Target sequence: MPDEIVTNLDRDAGTTTVALQGEVDVLTVDQVRVALEEALAVRPREIVVELRDLSFIDSTGLGALIFGFQRARDAGIRFRLAHPSRPVHQILMLSGLLEVVEVTL

Starting binder sequence: SNLTPLEARHKRENKALAEAVEKVIAPIKGLTKAAKALMYDGLEAIEKGKVPQAYDLIGGLYEMNKGKISKKSQKAMEAAIKKIKEQLEKQERE

Structure prediction before any mutation:
């Protein structure tokens, strides 16, 4: 469906992947929050947020990623962002999130 | 468009909240220009009625940066973030 921006991928018992696609903004960000809450509820060893197909993220989306990171940290769950595009990577860098979150390029 | 009386009150409350929180954010020393600008995006979200999203953003940026700002600024920010949370909870009950 054209409005779906999240696909949960569970590739093994220890890693839960939340894949984002398209654009995250105020209209779509609740889907991201729900997916991150669901991933946290699994209590995996690691959550990976796959960003390969994410073309845009605004400040509300950034807030959702920070929310997910902080909840994972507090629960002892490893949290990693994977494959951000250059524009998305720059937004993450400017926020300070790259100073504290693991990123795979 | 015409706002209901409840919607009009929420709009006034959100504007007042954003102004109060801005007075806390504006004088903070120790934040990067980028982090402060993102907090201001959170204030805009408050004014647009996206109070839960603003709570996530402003609260999260604060937690990431609190070790870089004075204890006075930390206490002020924690009070401001508490006000954001109280307002979102109040408006959700209504």
């Amino acid at each position: 469906m054209p409005d779906e921006i999240v696909t949960n991928l569970d590739r093994d018992a220890g890693t839960t992947t939340v894949a984002l696609q398209g654009e995250v903004d105020v209209l779509t960000v609740d889907q991201v929050r729900v997916a991150l809450e669901e991933a946290l509820a699994v209590r995996p060893r690691e959550i990976v947020v796959e960003l390969r197909d994410l073309s845009f993220i605004d400040s509300t989306g950034l807030g959702a990623l920070i929310f997910g990171f902080q909840r994972a940290r507090d629960a002892g769950i490893r949290f990693r962002l994977a494959h951000p595009s250059r524009p998305v990577h720059q937004i993450l860098m400017l926020s300070g999130l790259l100073e504290v979150v693991e990123v795979t390029l | 468009s015409n706002l209901t009386p409840l919607e009009a009150r929420h709009k006034r409350e959100n504007k007042a909240l954003a102004e109060a929180v801005e007075k806390v954010i504006a004088p903070i020393k120790g934040l990067t220009k980028a982090a402060k600008a993102l907090m201001y995006d959170g204030l805009e979200a408050i004014e647009k009625g996206k109070v839960p999203q603003a709570y996530d953003l402003i609260g999260g940026l604060y937690e990431m940066n609190k070790g870089k700002i004075s204890k006075k600024s930390q206490k002020a920010m924690e009070a401001a973030i508490k006000k954001i949370k109280e307002q979102l909870e109040k408006q959700e009950r209504e």

The target is an anti-sigma factor antagonist from Micromonosporaceae, and the binder is a 94-residue minibinder. The site on the target is mostly helical. Its nonpolar residues include Leu62, Ile66, Leu94, Leu97 and Val100, and its polar and charged ones include Arg33, Ser59, Gln70, Ser95 and Glu99.

The starting binder engages it mainly through helices 2 and 3. The binder's Ala34, Leu38, Leu57, Leu61 and Met64 provide packing, and its Asp41 hydrogen-bonds to target Ser59. Binder Asp56 and Lys68 form salt bridges with target Arg33 and Glu99, respectively.

All structures and outcomes here come from computation, not from laboratory measurement. Each mutant is compared with the parent sequence, meaning the best design up to that point.

## Mutant 1: D41G/L61Y

Predicted binding by the D41G/L61Y mutant falls far behind that of the parent sequence. Glycine removes the side chain that bonds to target Ser59, while tyrosine puts a larger, partly polar ring where leucine meets target Ile66. The mutant has no reliable modelled pose, and either swap could be responsible.

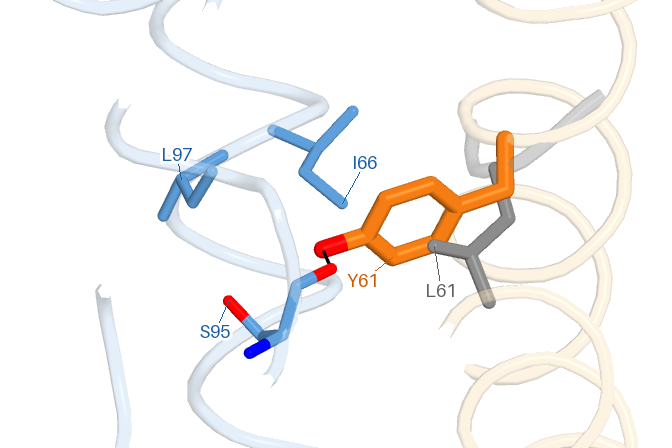
L61Y with target Ile66, Ser95 and Leu97, showing the old side chain in gray, the new one in orange and target residues in blue. Throughout, dashed lines are the polar contacts of just the one model drawn; the description keeps to bonds found in a majority of the models.

## Mutant 2: E63T/M64K

For binding to the target, E63T/M64K is predicted to be very harmful. In the parent, binder Glu63 only grazes target Gln70, while binder Met64 rests against target Ile66 and Leu97. A charged lysine probably suits that nonpolar patch poorly, but the mutant's placement is too uncertain to confirm this.

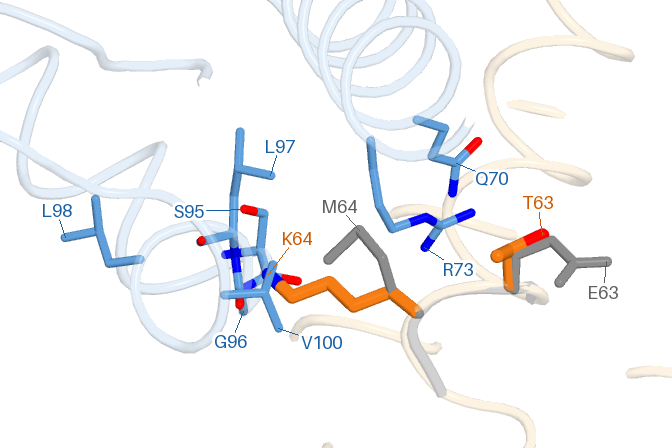
E63T/M64K laid onto the parent's pose, with target Gln70, Arg73, Leu97 and Val100.

## Mutant 3: A35S/L61F

Predicted affinity after A35S/L61F is reduced. Serine adds polarity at the edge of target Leu94, and phenylalanine adds bulk beside target Ile66. No dependable pose emerges to show how either is accommodated.

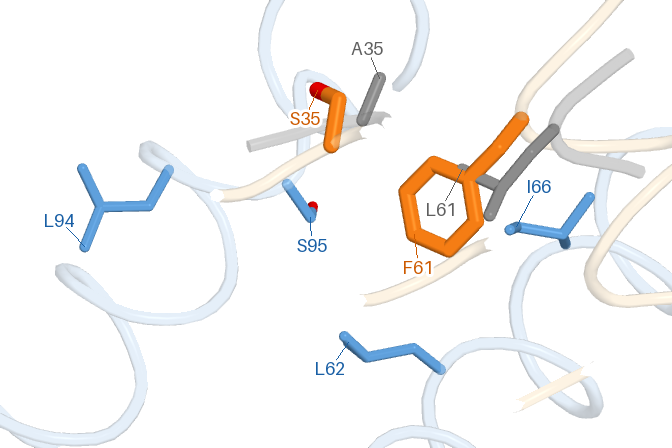
A35S/L61F with target Leu62, Ile66, Leu94 and Ser95.

## Mutant 4: E63D/M64V

Modelled binding by the E63D/M64V mutant far surpasses that of the parent sequence. On binder helix 3, the shorter Asp63 lies against target Gln70, hydrogen-bonds to it and forms a salt bridge with target Arg73. Binder Val64 keeps its position nonpolar and meets target Val100.

Nearby, binder Asn65 gains a hydrogen bond to the backbone of target Ser95, while the backbone of binder Gly60 loses its bond to target Gln70. A better-placed carboxylate is a plausible benefit, though the swaps are not tested separately. Both are carried forward.

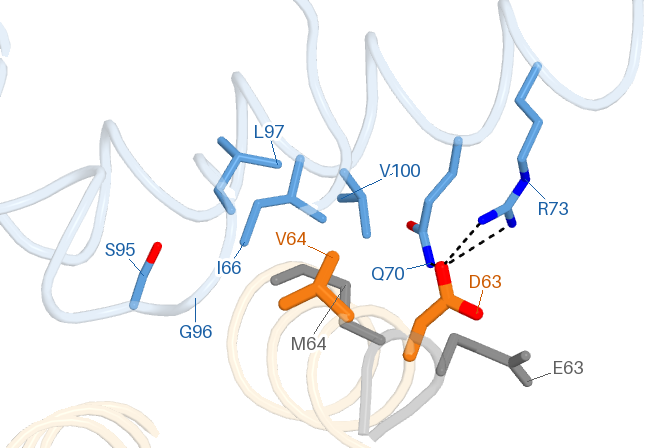
E63D/M64V with target Ile66, Gln70, Arg73, Leu97 and Val100.

## Mutant 5: D56Q/V64S

For predicted binding, D56Q/V64S is strongly detrimental. The binder's neutral Gln56 touches target Phe67 but gives up the salt bridge to target Arg33. Binder Ser64 meets target Leu97 and Val100, whose side chains offer its hydroxyl no partner. Both changes could contribute.

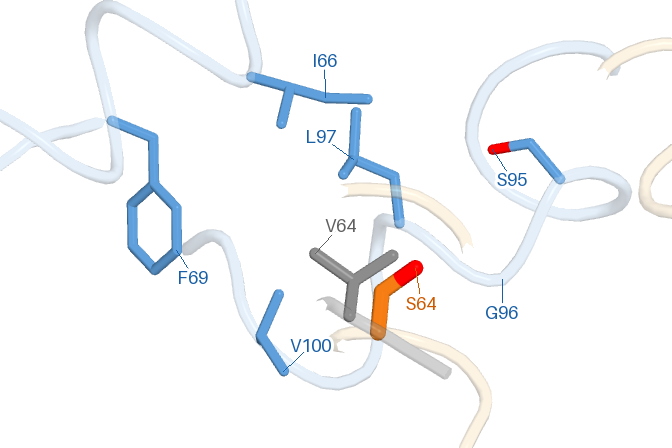
V64S with target Ile66, Phe69, Leu97 and Val100.

## Mutant 6: A35V/P52R

Computed affinity after A35V/P52R is improved. On binder helix 2, Ala35 only brushes target Leu94, whereas the larger valine settles against target Ser95. On helix 3, binder Arg52 reaches target Arg33, where proline has no steady contact. The added packing may outweigh the cost of bringing like charges together. Both swaps join the parent sequence.

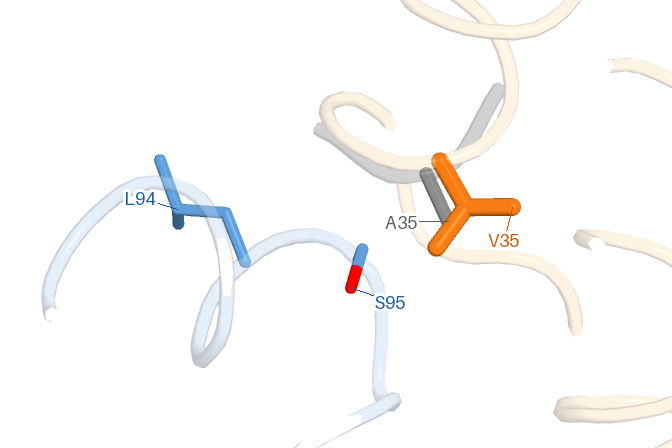
A35V with target Leu94 and Ser95.

## Mutant 7: V64S/K68R

The V64S/K68R mutant trails the parent sequence by a wide margin in predicted binding. Binder Val64 sits against target Gly96, Leu97 and Val100, which serine hardly reaches. Binder Arg68 keeps the positive charge but not lysine's salt bridge to target Glu99, suggesting that geometry matters as well as charge.

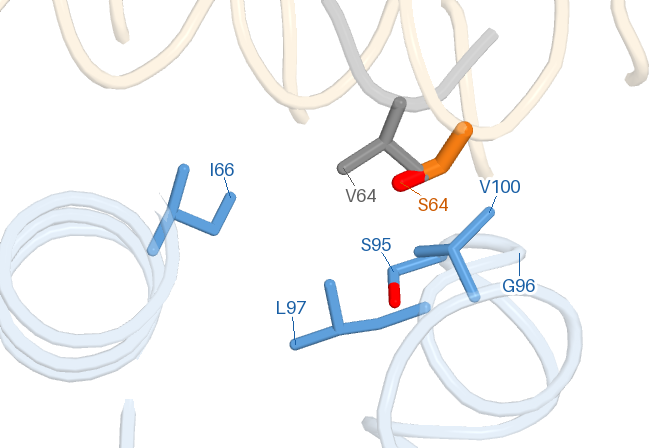
V64S with target Gly96, Leu97 and Val100.

## Mutant 8: A34V/K50V

For binding to the target, A34V/K50V is computed to be very damaging. Binder Ala34 already contacts target Leu94, so a branched side chain may crowd it. The binder's loop residue Lys50 only skims target Val26. With no trustworthy pose for the mutant, the cause remains open.

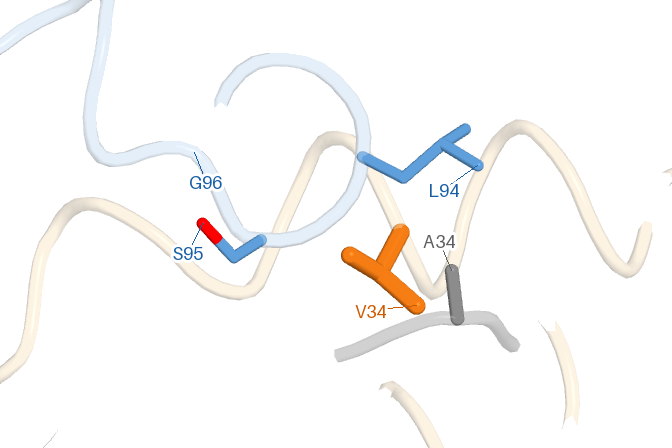
A34V with target Leu94, Ser95 and Gly96.

## Mutant 9: L61F

Expected affinity after L61F alone is lower. Binder Leu61 contacts target Ile66 and Ser95, while the ring meets target Ser59, Leu62 and Ile66. Elsewhere, target Arg33 loses its salt bridge with binder Asp56 and its packing with binder Arg52. Making room for the ring appears to disturb other parts of the interface.

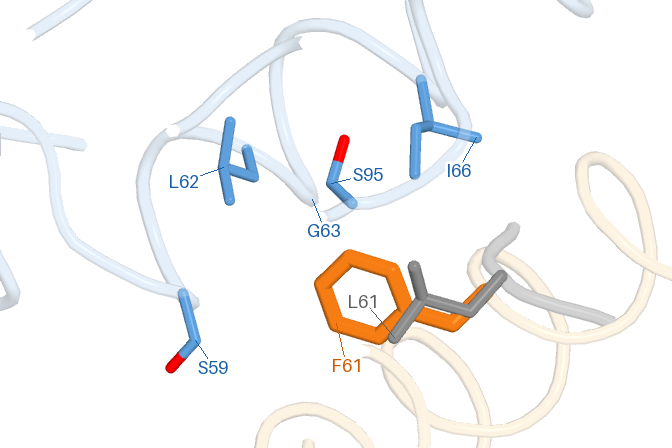
L61F with target Ser59, Leu62, Ile66 and Ser95.

## Mutant 10: L57F

Predicted binding by the L57F mutant is far weaker than that of the parent sequence. On binder helix 3, phenylalanine keeps leucine's contacts with target Ser59 and Gly63 and adds target Leu62. However, binder Asp41 loses its hydrogen bond and packing with target Ser59, perhaps because the ring crowds their shared partner.

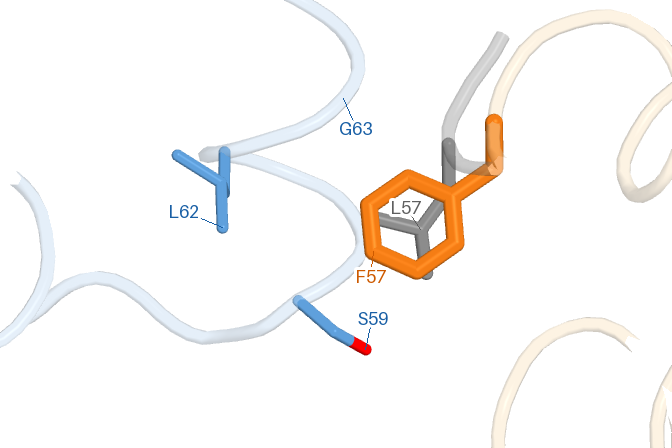
L57F with target Ser59, Leu62 and Gly63.

## Mutant 11: G60W/D63Y

For modelled binding, G60W/D63Y is severely harmful. Binder Gly60 makes little contact, whereas tryptophan spreads over target Ile66, Phe69, Leu97 and Val100 and bonds to the backbone of target Ser95. The pose shifts, and binder Tyr63 keeps none of aspartate's links to target Gln70 and Arg73. The new packing seems unable to repay the disruption.

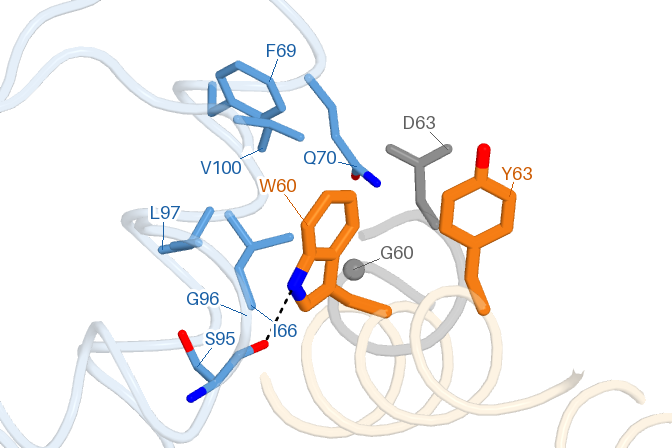
G60W/D63Y with target Ile66, Phe69, Gln70, Ser95 and Leu97.

## Mutant 12: A45L

Predicted affinity after A45L is higher. Ala45, on binder helix 2, has no steady partner, but leucine reaches target Thr60. Binder Gln53 also gains a hydrogen bond to target Asp30. The longer nonpolar side chain probably fills unused space, and the swap enters the parent sequence.

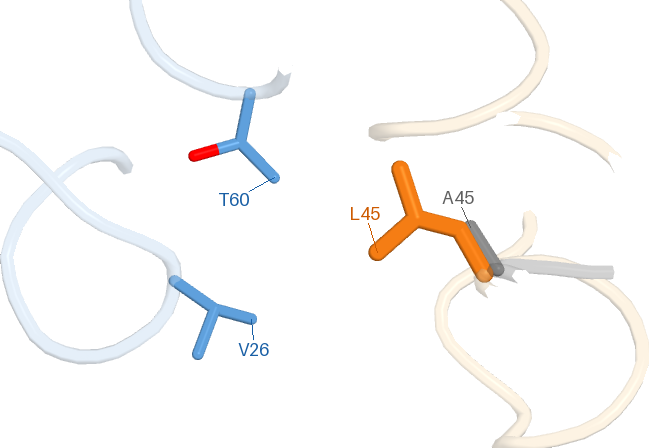
A45L with target Val26 and Thr60.

## Mutant 13: D41I/D63A

Computed binding by the D41I/D63A mutant lags far behind that of the parent sequence. Binder Ile41 loses the hydrogen bond to target Ser59 and scarcely touches it. Binder Ala63 still meets target Gln70, but without the hydrogen bond or the salt bridge to target Arg73. The missing carboxylates likely explain the drop, in unknown shares.

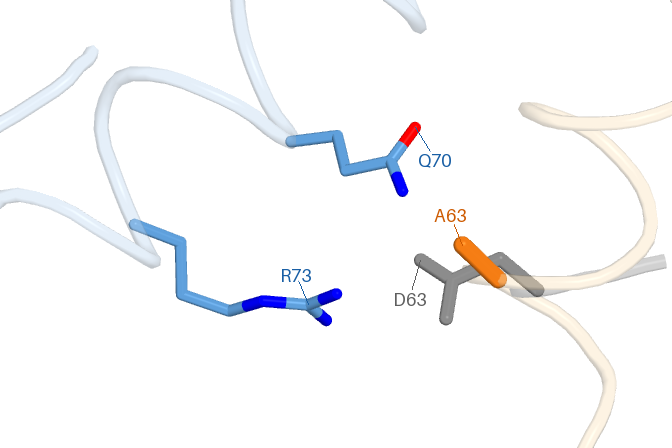
D63A with target Gln70 and Arg73.

## Mutant 14: L45T/K68V

For binding to the target, L45T/K68V is expected to be highly unfavorable. Threonine shortens the side chain that reaches target Thr60, and valine removes the charge paired with target Glu99. Both are also beta-branched, which helices tend to disfavor. These remain possibilities, since the mutant cannot be placed reliably.

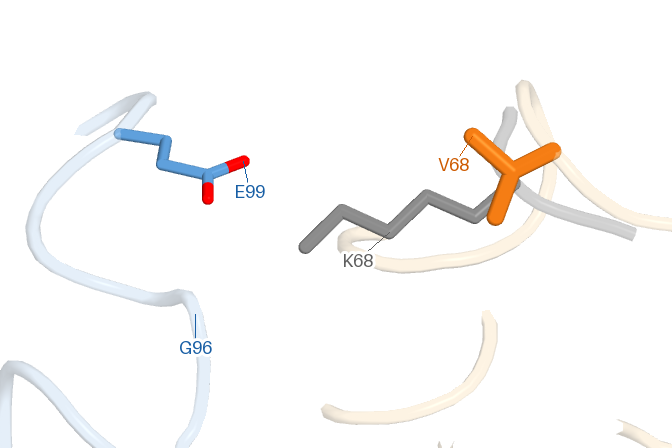
K68V laid onto the parent's pose, with target Gly96 and Glu99.

## Mutant 15: L45M/K68F

Modelled affinity after L45M/K68F is reduced. Binder Met45 keeps leucine's contact with target Thr60 and adds target Ser59, while binder Phe68 finds no stable partner. The lost salt bridge to target Glu99 is the likelier cause, although neither swap is isolated.

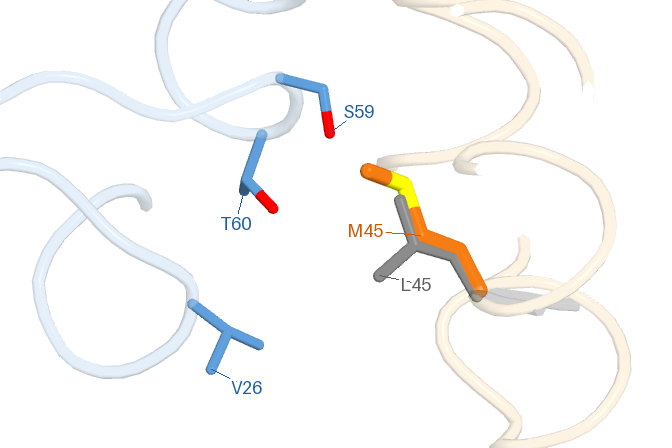
L45M with target Val26, Ser59 and Thr60.

## Mutant 16: T4S/V64I

Predicted binding by the T4S/V64I mutant resembles that of the parent sequence. Binder position 4 lies in a loop and makes no lasting target contact with either residue. Binder Ile64 keeps target Leu97 and Val100 and trades target Gly96 for Ile66 and Phe69, apparently an even exchange. Neither swap is kept.

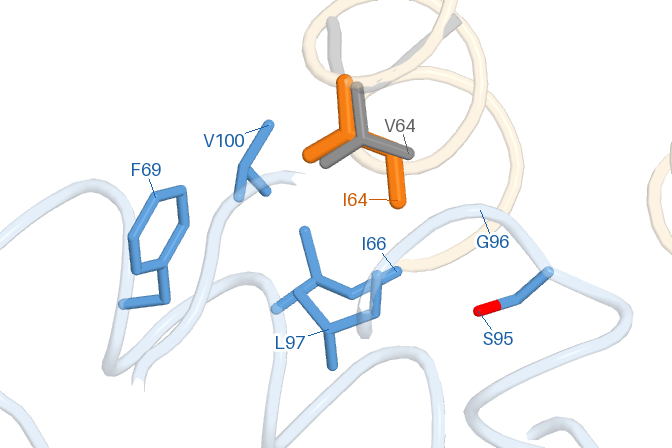
V64I with target Ile66, Phe69, Gly96, Leu97 and Val100.

## Mutant 17: V64L

For predicted binding, V64L is essentially inconsequential. Leucine lies against target Ile66 and Leu97, where valine meets target Gly96, Leu97 and Val100. This patch seems to accept several aliphatic shapes. The parent sequence retains valine.

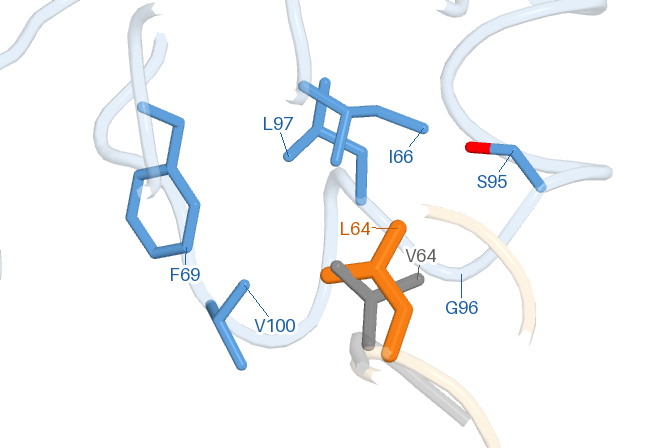
V64L with target Ile66, Gly96, Leu97 and Val100.

## Mutant 18: D56N/D63N

Computed affinity after D56N/D63N is sharply reduced. Binder Asn56 touches target Phe67 in place of Arg33 and Gly63. Binder Asn63 stays against target Gln70 but loses that hydrogen bond and the salt bridge to target Arg73. Because asparagine is close to aspartate in size, the result suggests that charge matters at one or both positions.

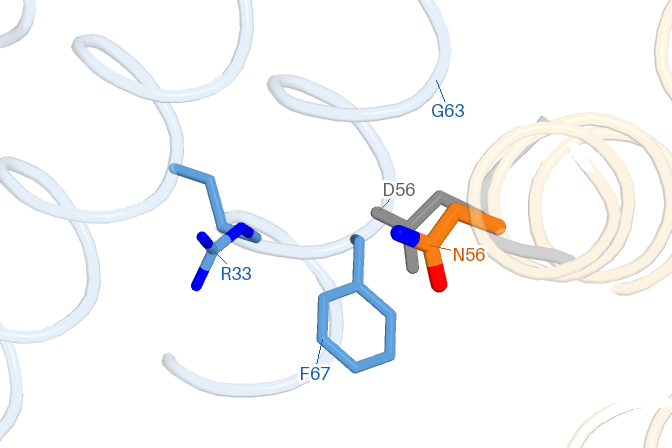
D56N with target Arg33, Gly63 and Phe67.

## Mutant 19: L61F

Predicted binding by the L61F mutant falls far short of that of the parent sequence, which now carries Leu45. The ring keeps target Ile66 and exchanges target Ser95 for Leu62. Binder Leu45, Lys50 and Arg52 lose their packing against target Thr60, Val26 and Arg33, respectively. Extra bulk here again seems to loosen contacts elsewhere.

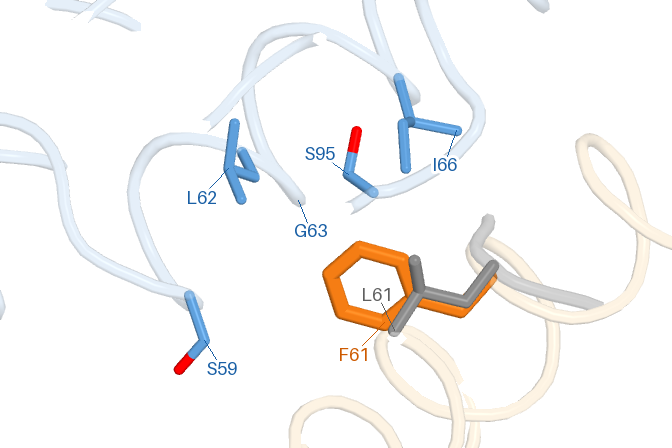
L61F with target Leu62, Ile66 and Ser95.

## The best design and what the target favors

The best design is mutant 12, which carries A35V/A45L/P52R/E63D/M64V and is predicted to bind far better than the starting binder. Its interface is modelled with confidence.

Final binder sequence: SNLTPLEARHKRENKALAEAVEKVIAPIKGLTKAVKALMYDGLELIEKGKVRQAYDLIGGLYDVNKGKISKKSQKAMEAAIKKIKEQLEKQERE

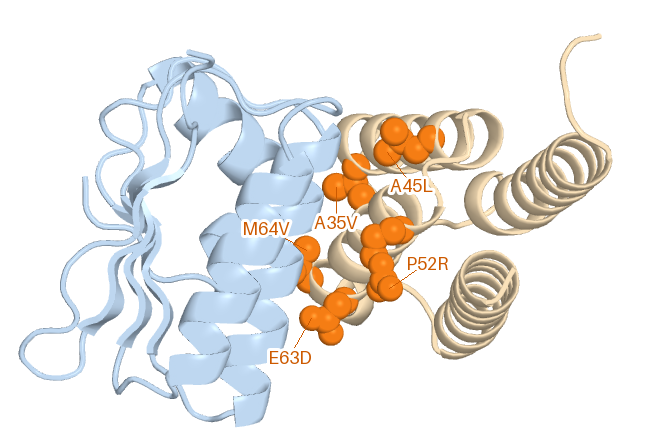
The whole final complex, with the target in pale blue, the binder in pale orange and side chains that differ from the start as orange spheres.

The predictions favor an aliphatic core. Binder Leu38, Leu57 and Leu61 cover the surface around target Leu62, Gly63, Ile66 and Ser95. At binder position 64, beside target Leu97, valine, isoleucine and leucine serve about equally. Leucine at binder position 45 extends the packing to target Thr60. Binder Ala34 and Val35 meet target Leu94 and Ser95, though their support comes only from paired swaps.

Around that core, the predictions favor matched polar partners: binder Asp41 for target Ser59, binder Asp56 for target Arg33, binder Asp63 for target Gln70 and Arg73, and binder Lys68 for target Glu99. Every mutant that replaces one of these fares worse, although each also carries another swap. Binder Gln53 and Asn65 add hydrogen bonds whose value is untested.

The predictions disfavor phenylalanine at binder positions 57 and 61. On the less direct evidence of paired swaps, they also disfavor tryptophan at 60, serine or lysine at 64, and neutral replacements for the interface aspartates. Added bulk appears most useful where it reaches uncovered target surface while leaving the existing packing, hydrogen bonds and salt bridges in place.